The starting design is an antibody Fv that sits against a largely helical face of the core-binding domain of a XerD-like tyrosine recombinase from Streptococcus mutans. All structures and changes in binding described here are computed, not measured.

Target sequence: MITFISKFLASKSLTLNSQKSYLYDLQQFAEIIGEEVTPNKLKLYEQSLADLKVSAKKRKISAVNQFLFFLY

Starting design: VH: QVQLVQSGAEVKKPGSSVKVSCKASGGTFSNYVFSWVRQAPGQGLEYLGYIDPIYDTTRYNQKFKGRVTITADKSTSTAYMELSSLRSEDTAVYYCARIEKDLEEESYEFYWGQGTMVTVSS VL: DVVMTQSPLSLPVTLGQPASISCRSSQSFQGMPLVYQQYWFQQRPGQSPRRLIYKVSNRASGVPDRFSGSGSGTDFTLKISRVEAEDVGVYYCMQLFLPVLTFGQGTKLEIK

Binder residues carry H: or L: for the heavy or light chain, target residues have no prefix, and numbering runs sequentially along each chain.

CDR-L1 lies across Leu42, Ile61, Val64 and Leu68, with its backbone hydrogen-bonded to Asn65. CDR-L3 covers Val37 through Pro39 and joins CDR-H3 around Phe69 and Tyr72. In CDR-H2, H:Arg59 forms a salt bridge with Glu36.

What is the binding outcome of H:Ser107Tyr/H:Tyr108Phe/L:Phe29Lys? H:Ser107 grazes Phe69, H:Tyr108 rests on Phe69 and Tyr72 while bonding to the Tyr72 backbone, and L:Phe29 covers Leu42, Glu46 and Ile61.

A predicted reduction, so the starting design stays. The lysine forms a salt bridge with Glu46 but gives up the ring's packing, H:Phe108 keeps only Phe69, and H:Tyr107 adds little. The new charge pair probably cannot repay the lost contacts.

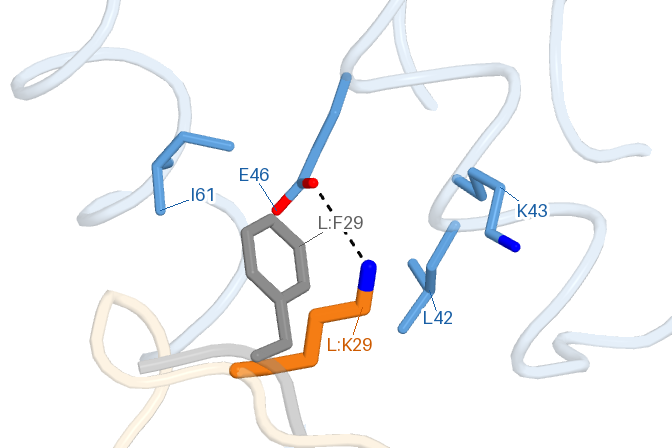
L:Phe29Lys beside Leu42, Glu46 and Ile61, with the old side chain gray, the new one orange and target residues blue. In every panel, a dashed line is a polar contact in that particular model; the discussion ignores those that don't recur across predictions.

If we introduce L:Leu34His/L:Pro99Leu, does binding go down? L:Leu34 lies against Asn65 and Phe69, with a backbone hydrogen bond to Asn65, and L:Pro99 meets Tyr72.

No, predicted binding goes up, and this becomes the best design so far. Both new residues keep the old partners, while L:Leu98 gains Val37 and L:Phe29 loses Leu42. Replacing the rigid proline may let CDR-L3 settle better, though neither edit is tested alone.

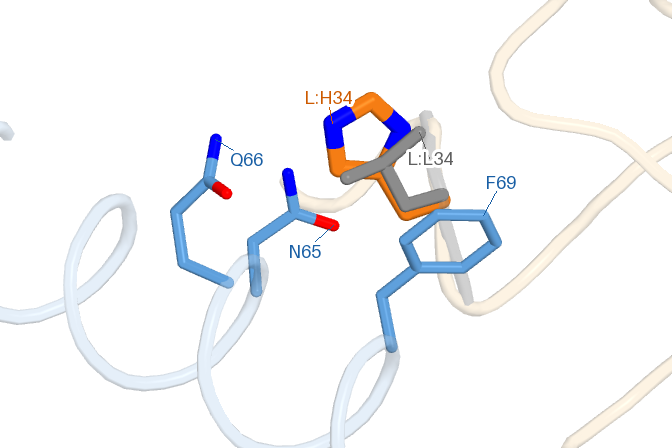
L:Leu34His with Asn65, Gln66 and Phe69.

Were the binder to carry L:Phe29Asn/L:Gly31Trp/L:Pro33Tyr, how would it fare? L:Phe29 now rests on Glu46 and Ile61, while L:Gly31 and L:Pro33 only brush Ile61 and Asn65, respectively.

It is predicted to fare worse than the best design so far. The tryptophan reaches Glu46, and the tyrosine meets Val64 and Leu42, bonding to the latter's backbone. However, L:Asn29 hardly reaches the target, and L:Met32 loses Leu42 and Val64. The large rings seem to displace existing packing.

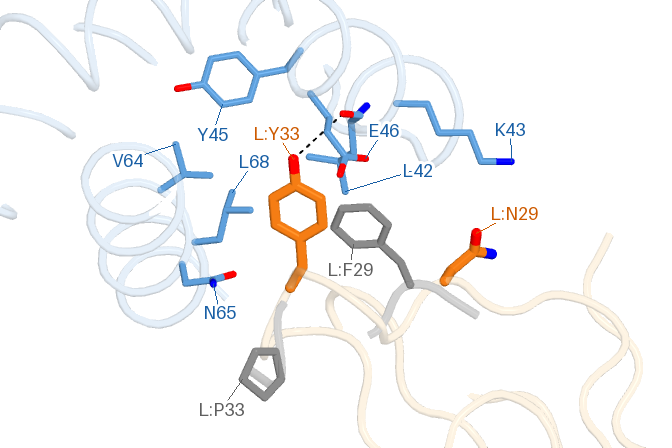
L:Pro33Tyr and L:Phe29Asn near Leu42, Glu46 and Val64, with the old binder overlaid on the new pose.

Does H:Glu106Gly/L:His34Leu raise, lower or preserve binding? Both old residues touch Phe69, and L:His34 also holds Asn65.

It lowers predicted binding sharply, and the binder cannot be placed reliably enough to read its contacts. Leucine at L:34 was compatible with the starting interface, so suspicion falls on the glycine, which removes a side chain from Phe69 and may loosen CDR-H3.

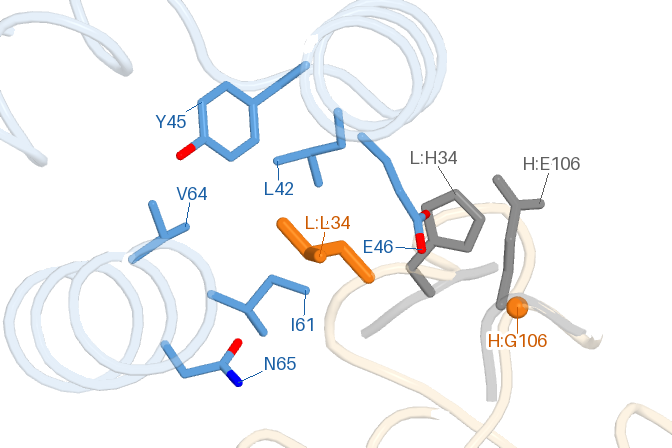
L:His34Leu and H:Glu106Gly, with the old binder overlaid on the new pose and Leu42, Ile61 and Asn65 among the residues drawn.

Could H:Glu106Leu/L:Gly31Trp give a tighter hold? The glutamate leans on Phe69, and the glycine just skims Ile61.

No, the modelled hold is looser. H:Leu106 keeps Phe69, and the tryptophan covers Leu42, Glu46 and Ile61, with hydrogen bonds to Glu46 and, through its backbone, Asn65. Meanwhile L:Phe29 loses Glu46 and Ile61, which suggests that the two rings compete for one patch.

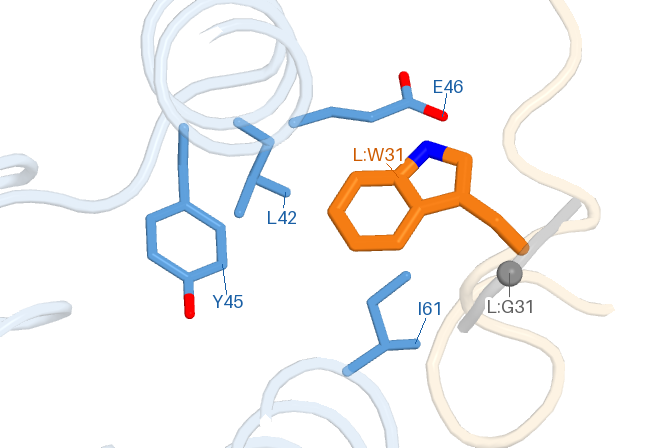
L:Gly31Trp with Leu42, Tyr45, Glu46 and Ile61.

What does H:Tyr55Arg/L:Leu99Asn do to binding? The tyrosine at this stage only grazes Phe4 and Lys7, and the leucine sits against Tyr72.

A slight improvement is predicted, and both edits are carried forward. The arginine touches Leu71 and hydrogen-bonds to the backbone of Phe70 and Leu71, while L:Asn99 scarcely reaches Tyr72. Exposed carbonyls at a helix end suit a positively charged donor, which may outweigh the lost packing.

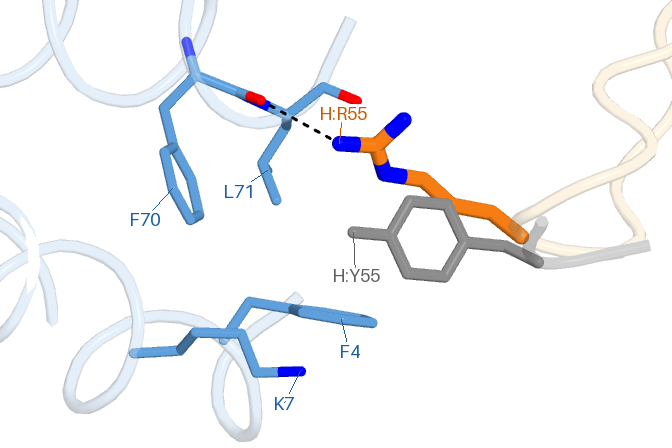
H:Tyr55Arg with Phe4, Lys7, Phe70 and Leu71.

Does binding fall with H:Tyr108Leu/L:Phe29Tyr? H:Tyr108 contacts Phe69 and Tyr72 and bonds to the Tyr72 backbone, and L:Phe29 spans Glu46 and Ile61.

Yes, computed binding drops steeply. H:Leu108 finds no lasting contact, and L:Tyr29 bonds to Glu46 but leaves Ile61. The backbone bond from L:Val35 to Asn65 also disappears. Leucine lacks tyrosine's reach and hydroxyl, a plausible cause, although the changes in CDR-L1 may contribute.

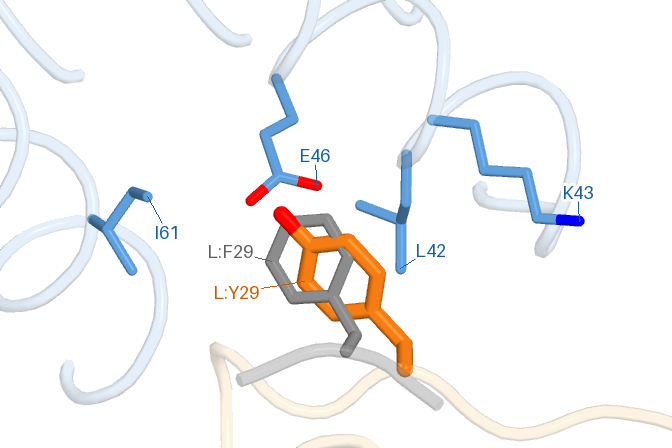
L:Phe29Tyr with Leu42, Lys43, Glu46 and Ile61.

How would a mutant with H:Arg55Tyr/L:His34Leu/L:Tyr36Phe compare? The arginine bonds to the Phe70 and Leu71 backbone, the histidine meets Asn65 and Phe69, and L:Tyr36 rests on Leu42.

It is expected to be slightly worse than the best design so far. H:Tyr55 turns to Phe4, L:Phe36 shifts to Pro39, and L:Leu34 preserves the histidine's contacts. Losing the arginine's hydrogen bonds could account for the small decline.

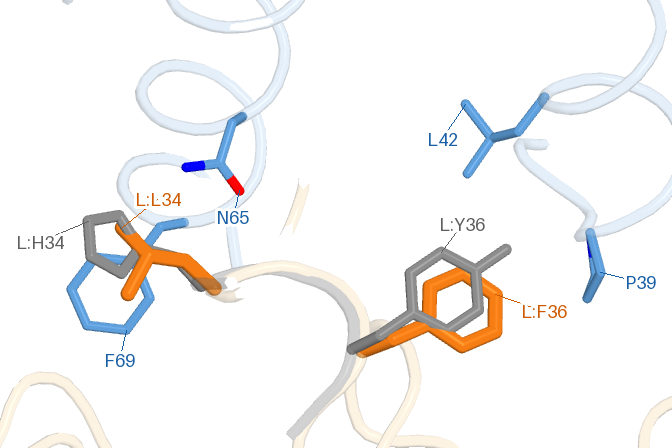
L:His34Leu and L:Tyr36Phe with Pro39, Leu42, Asn65 and Phe69.

Is binding raised, lowered or preserved by H:Ser107Met/L:Met32Leu/L:Leu98Trp? The serine only brushes Phe69, but L:Met32 nestles among Leu42, Ile61, Val64 and Asn65, and L:Leu98 touches Val37, Leu68 and Tyr72.

It is greatly lowered in the prediction, and no trustworthy arrangement of the complex emerges. A branched leucine may fit poorly where flexible methionine lay, or tryptophan may overfill the space at L:98, but there are no contacts to settle the matter.

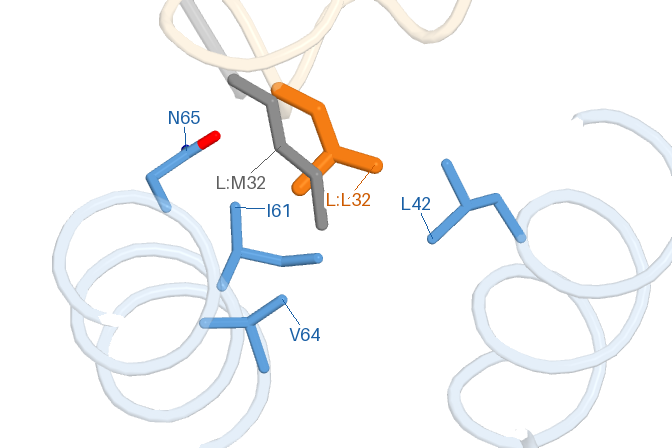
L:Met32Leu with Leu42, Ile61, Val64 and Asn65.

Could H:Glu106Met/H:Ser107Trp tighten the grip? The glutamate lies against Phe69, which the serine hardly reaches.

No, a looser grip is predicted. Methionine keeps the Phe69 contact and tryptophan remains marginal, while H:Tyr108 loses its packing against Tyr72 and L:Phe97 leaves Val37. Bulk at H:107 may disturb its neighbours while offering little of its own.

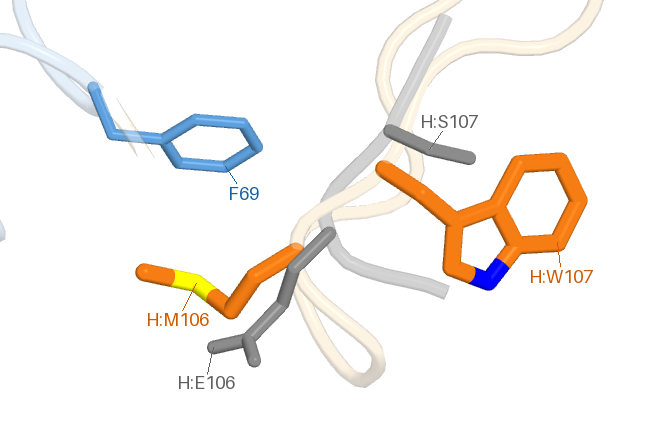
H:Glu106Met and H:Ser107Trp beside Phe69.

What follows from L:Gln27Tyr/L:Phe29Val? The glutamine skims Pro39 and Asn40, and the phenylalanine covers Glu46 and Ile61.

No meaningful shift is predicted, and the edits are not kept. Valine retains Ile61, while L:Tyr27 leans on Lys43 and hydrogen-bonds to Glu46. The pair appears to share the work that the phenylalanine did.

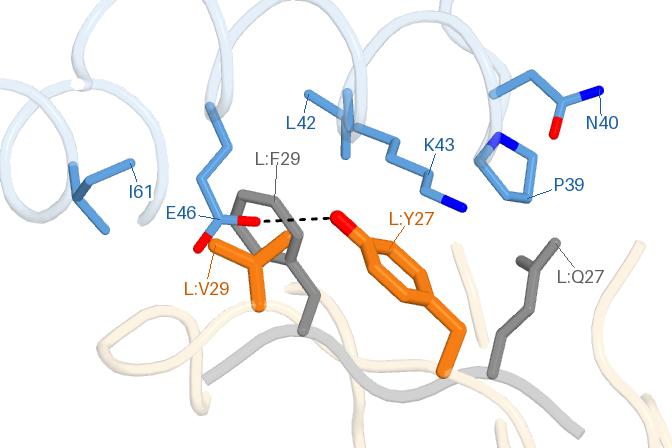
L:Gln27Tyr and L:Phe29Val with Pro39, Lys43, Glu46 and Ile61.

If we make H:Leu103Asp/L:Phe29Leu, does binding weaken? H:Leu103 lies at the fringe of Phe69, and L:Phe29 again starts on Glu46 and Ile61.

Yes, it is predicted to drop. The aspartate stays peripheral, L:Leu29 makes no stable contact, and H:Glu106 loses Phe69. Thinner packing at both patches is a likely reason.

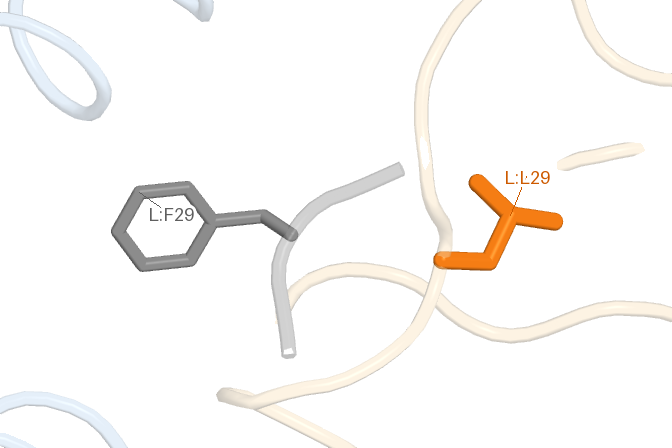
L:Phe29Leu, with the old binder overlaid on the new pose and no target residue near enough to draw.

How would the binder fare with H:Leu103Tyr/L:Phe29Asp/L:Leu98Ile? H:Leu103 grazes Phe69, L:Phe29 meets Glu46 and Ile61, and L:Leu98 contacts Val37, Leu68 and Tyr72.

It is computed to be on par with the best design so far, which stays in place. H:Tyr103 remains marginal, L:Ile98 keeps Val37 and Tyr72, and L:Asp29 has no steady partner. A new hydrogen bond from L:His34 to Asn65 may compensate, but the contacts do not fully explain why the ring is dispensable here.

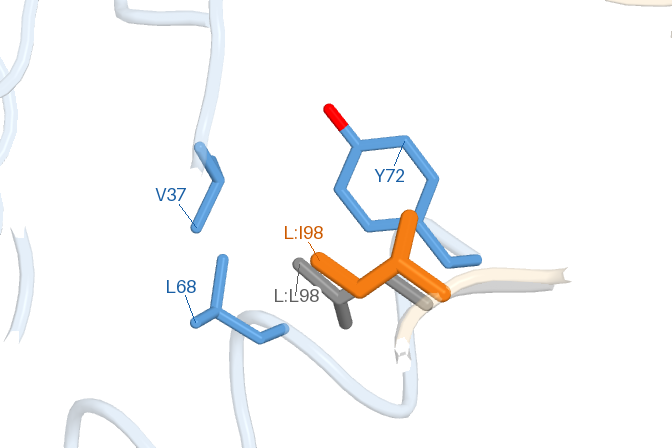
L:Leu98Ile with Val37, Leu68 and Tyr72.

Does H:Glu106Leu/L:His34Leu/L:Asn99Leu raise, lower or preserve binding? The glutamate touches Phe69, the histidine touches Asn65 and Phe69, and the asparagine only brushes Tyr72.

It raises predicted binding slightly, making this mutant the best design so far. L:Leu99 restores packing against Tyr72, and the other two leucines keep their predecessors' contacts. Nonpolar side chains plausibly suit this aromatic patch. The result also suggests that the earlier setback with H:Leu106 owed more to the accompanying L:Trp31.

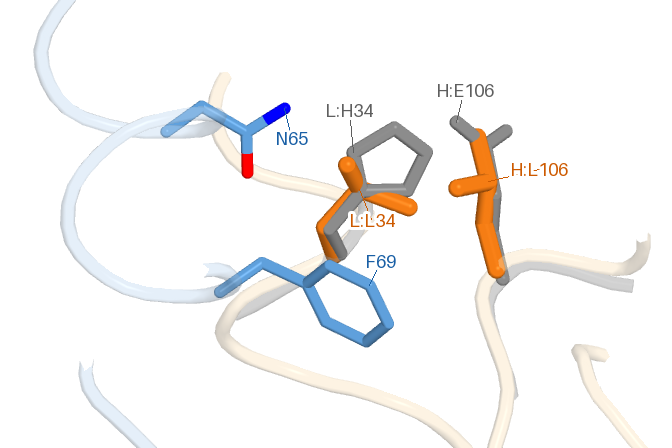
L:His34Leu and H:Glu106Leu with Asn65 and Phe69.

Could H:Arg55Tyr/L:Phe29Gln/L:Leu99Asn strengthen the hold? The arginine now only skims Phe70 and Leu71, the phenylalanine rests on Glu46 and Ile61, and the leucine meets Tyr72.

No, the predicted hold is slightly looser. H:Tyr55 reaches Phe4 and L:Asn99 bonds to the Tyr72 backbone, but L:Gln29 finds no lasting contact. These gains apparently fall just short of the packing surrendered.

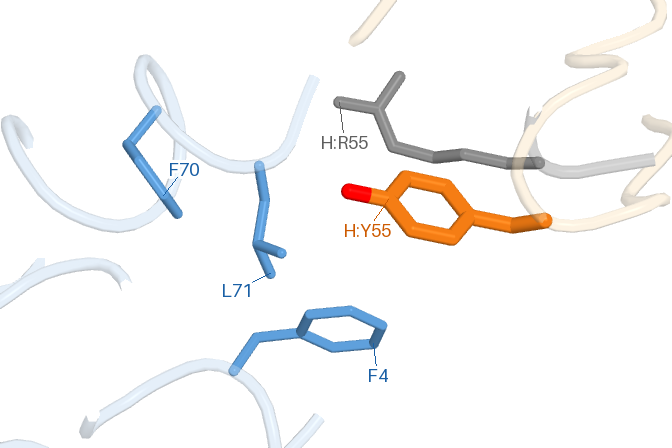
H:Arg55Tyr with Phe4, Phe70 and Leu71.

The best design overall is therefore the H:Glu106Leu/L:His34Leu/L:Asn99Leu mutant. It differs from the start by H:Tyr55Arg/H:Glu106Leu/L:Pro99Leu, has a confidently modelled interface and is predicted to be far better than the start.

Final design: VH: QVQLVQSGAEVKKPGSSVKVSCKASGGTFSNYVFSWVRQAPGQGLEYLGYIDPIRDTTRYNQKFKGRVTITADKSTSTAYMELSSLRSEDTAVYYCARIEKDLEELSYEFYWGQGTMVTVSS VL: DVVMTQSPLSLPVTLGQPASISCRSSQSFQGMPLVYQQYWFQQRPGQSPRRLIYKVSNRASGVPDRFSGSGSGTDFTLKISRVEAEDVGVYYCMQLFLLVLTFGQGTKLEIK

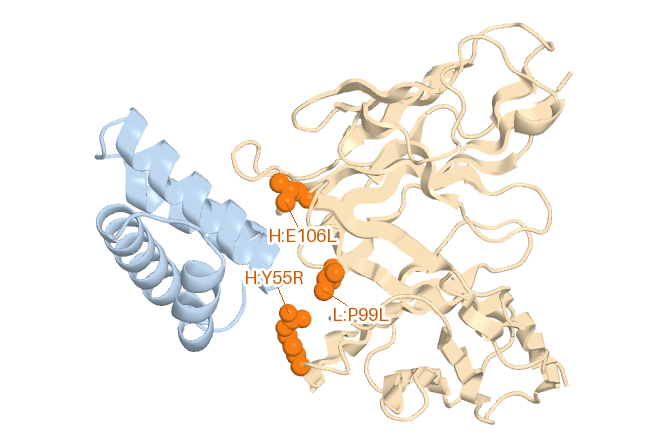
The whole final complex, with the target pale blue, the binder pale orange and side chains that differ from the start as orange spheres.

Against this target, the predictions favor surrounding Phe69 and Tyr72 with tyrosine at H:108 and medium-sized nonpolar side chains, leucine in the best design, at H:106, L:34, L:98 and L:99. On the neighbouring surface, they favor keeping methionine at L:32 among Leu42, Ile61 and Val64, and phenylalanine at L:97 over Val37 through Pro39. Phenylalanine is also the safest choice at L:29, although valine and aspartate each break even alongside other edits.

The polar anchors are the L:34 and L:35 backbone on Asn65, H:Lys101 on the Phe69 and Phe70 backbone, and H:Arg59 on Glu36. Arginine at H:55 appears mildly preferred, despite its faint final contact.

Because the edits come in groups, the cautions are inferences. The predictions discourage glycine at H:106, replacing H:Tyr108, adding bulk at H:107, and putting large rings at L:31, L:33 or L:98. They tend to favor preserving established packing over new contacts that displace it.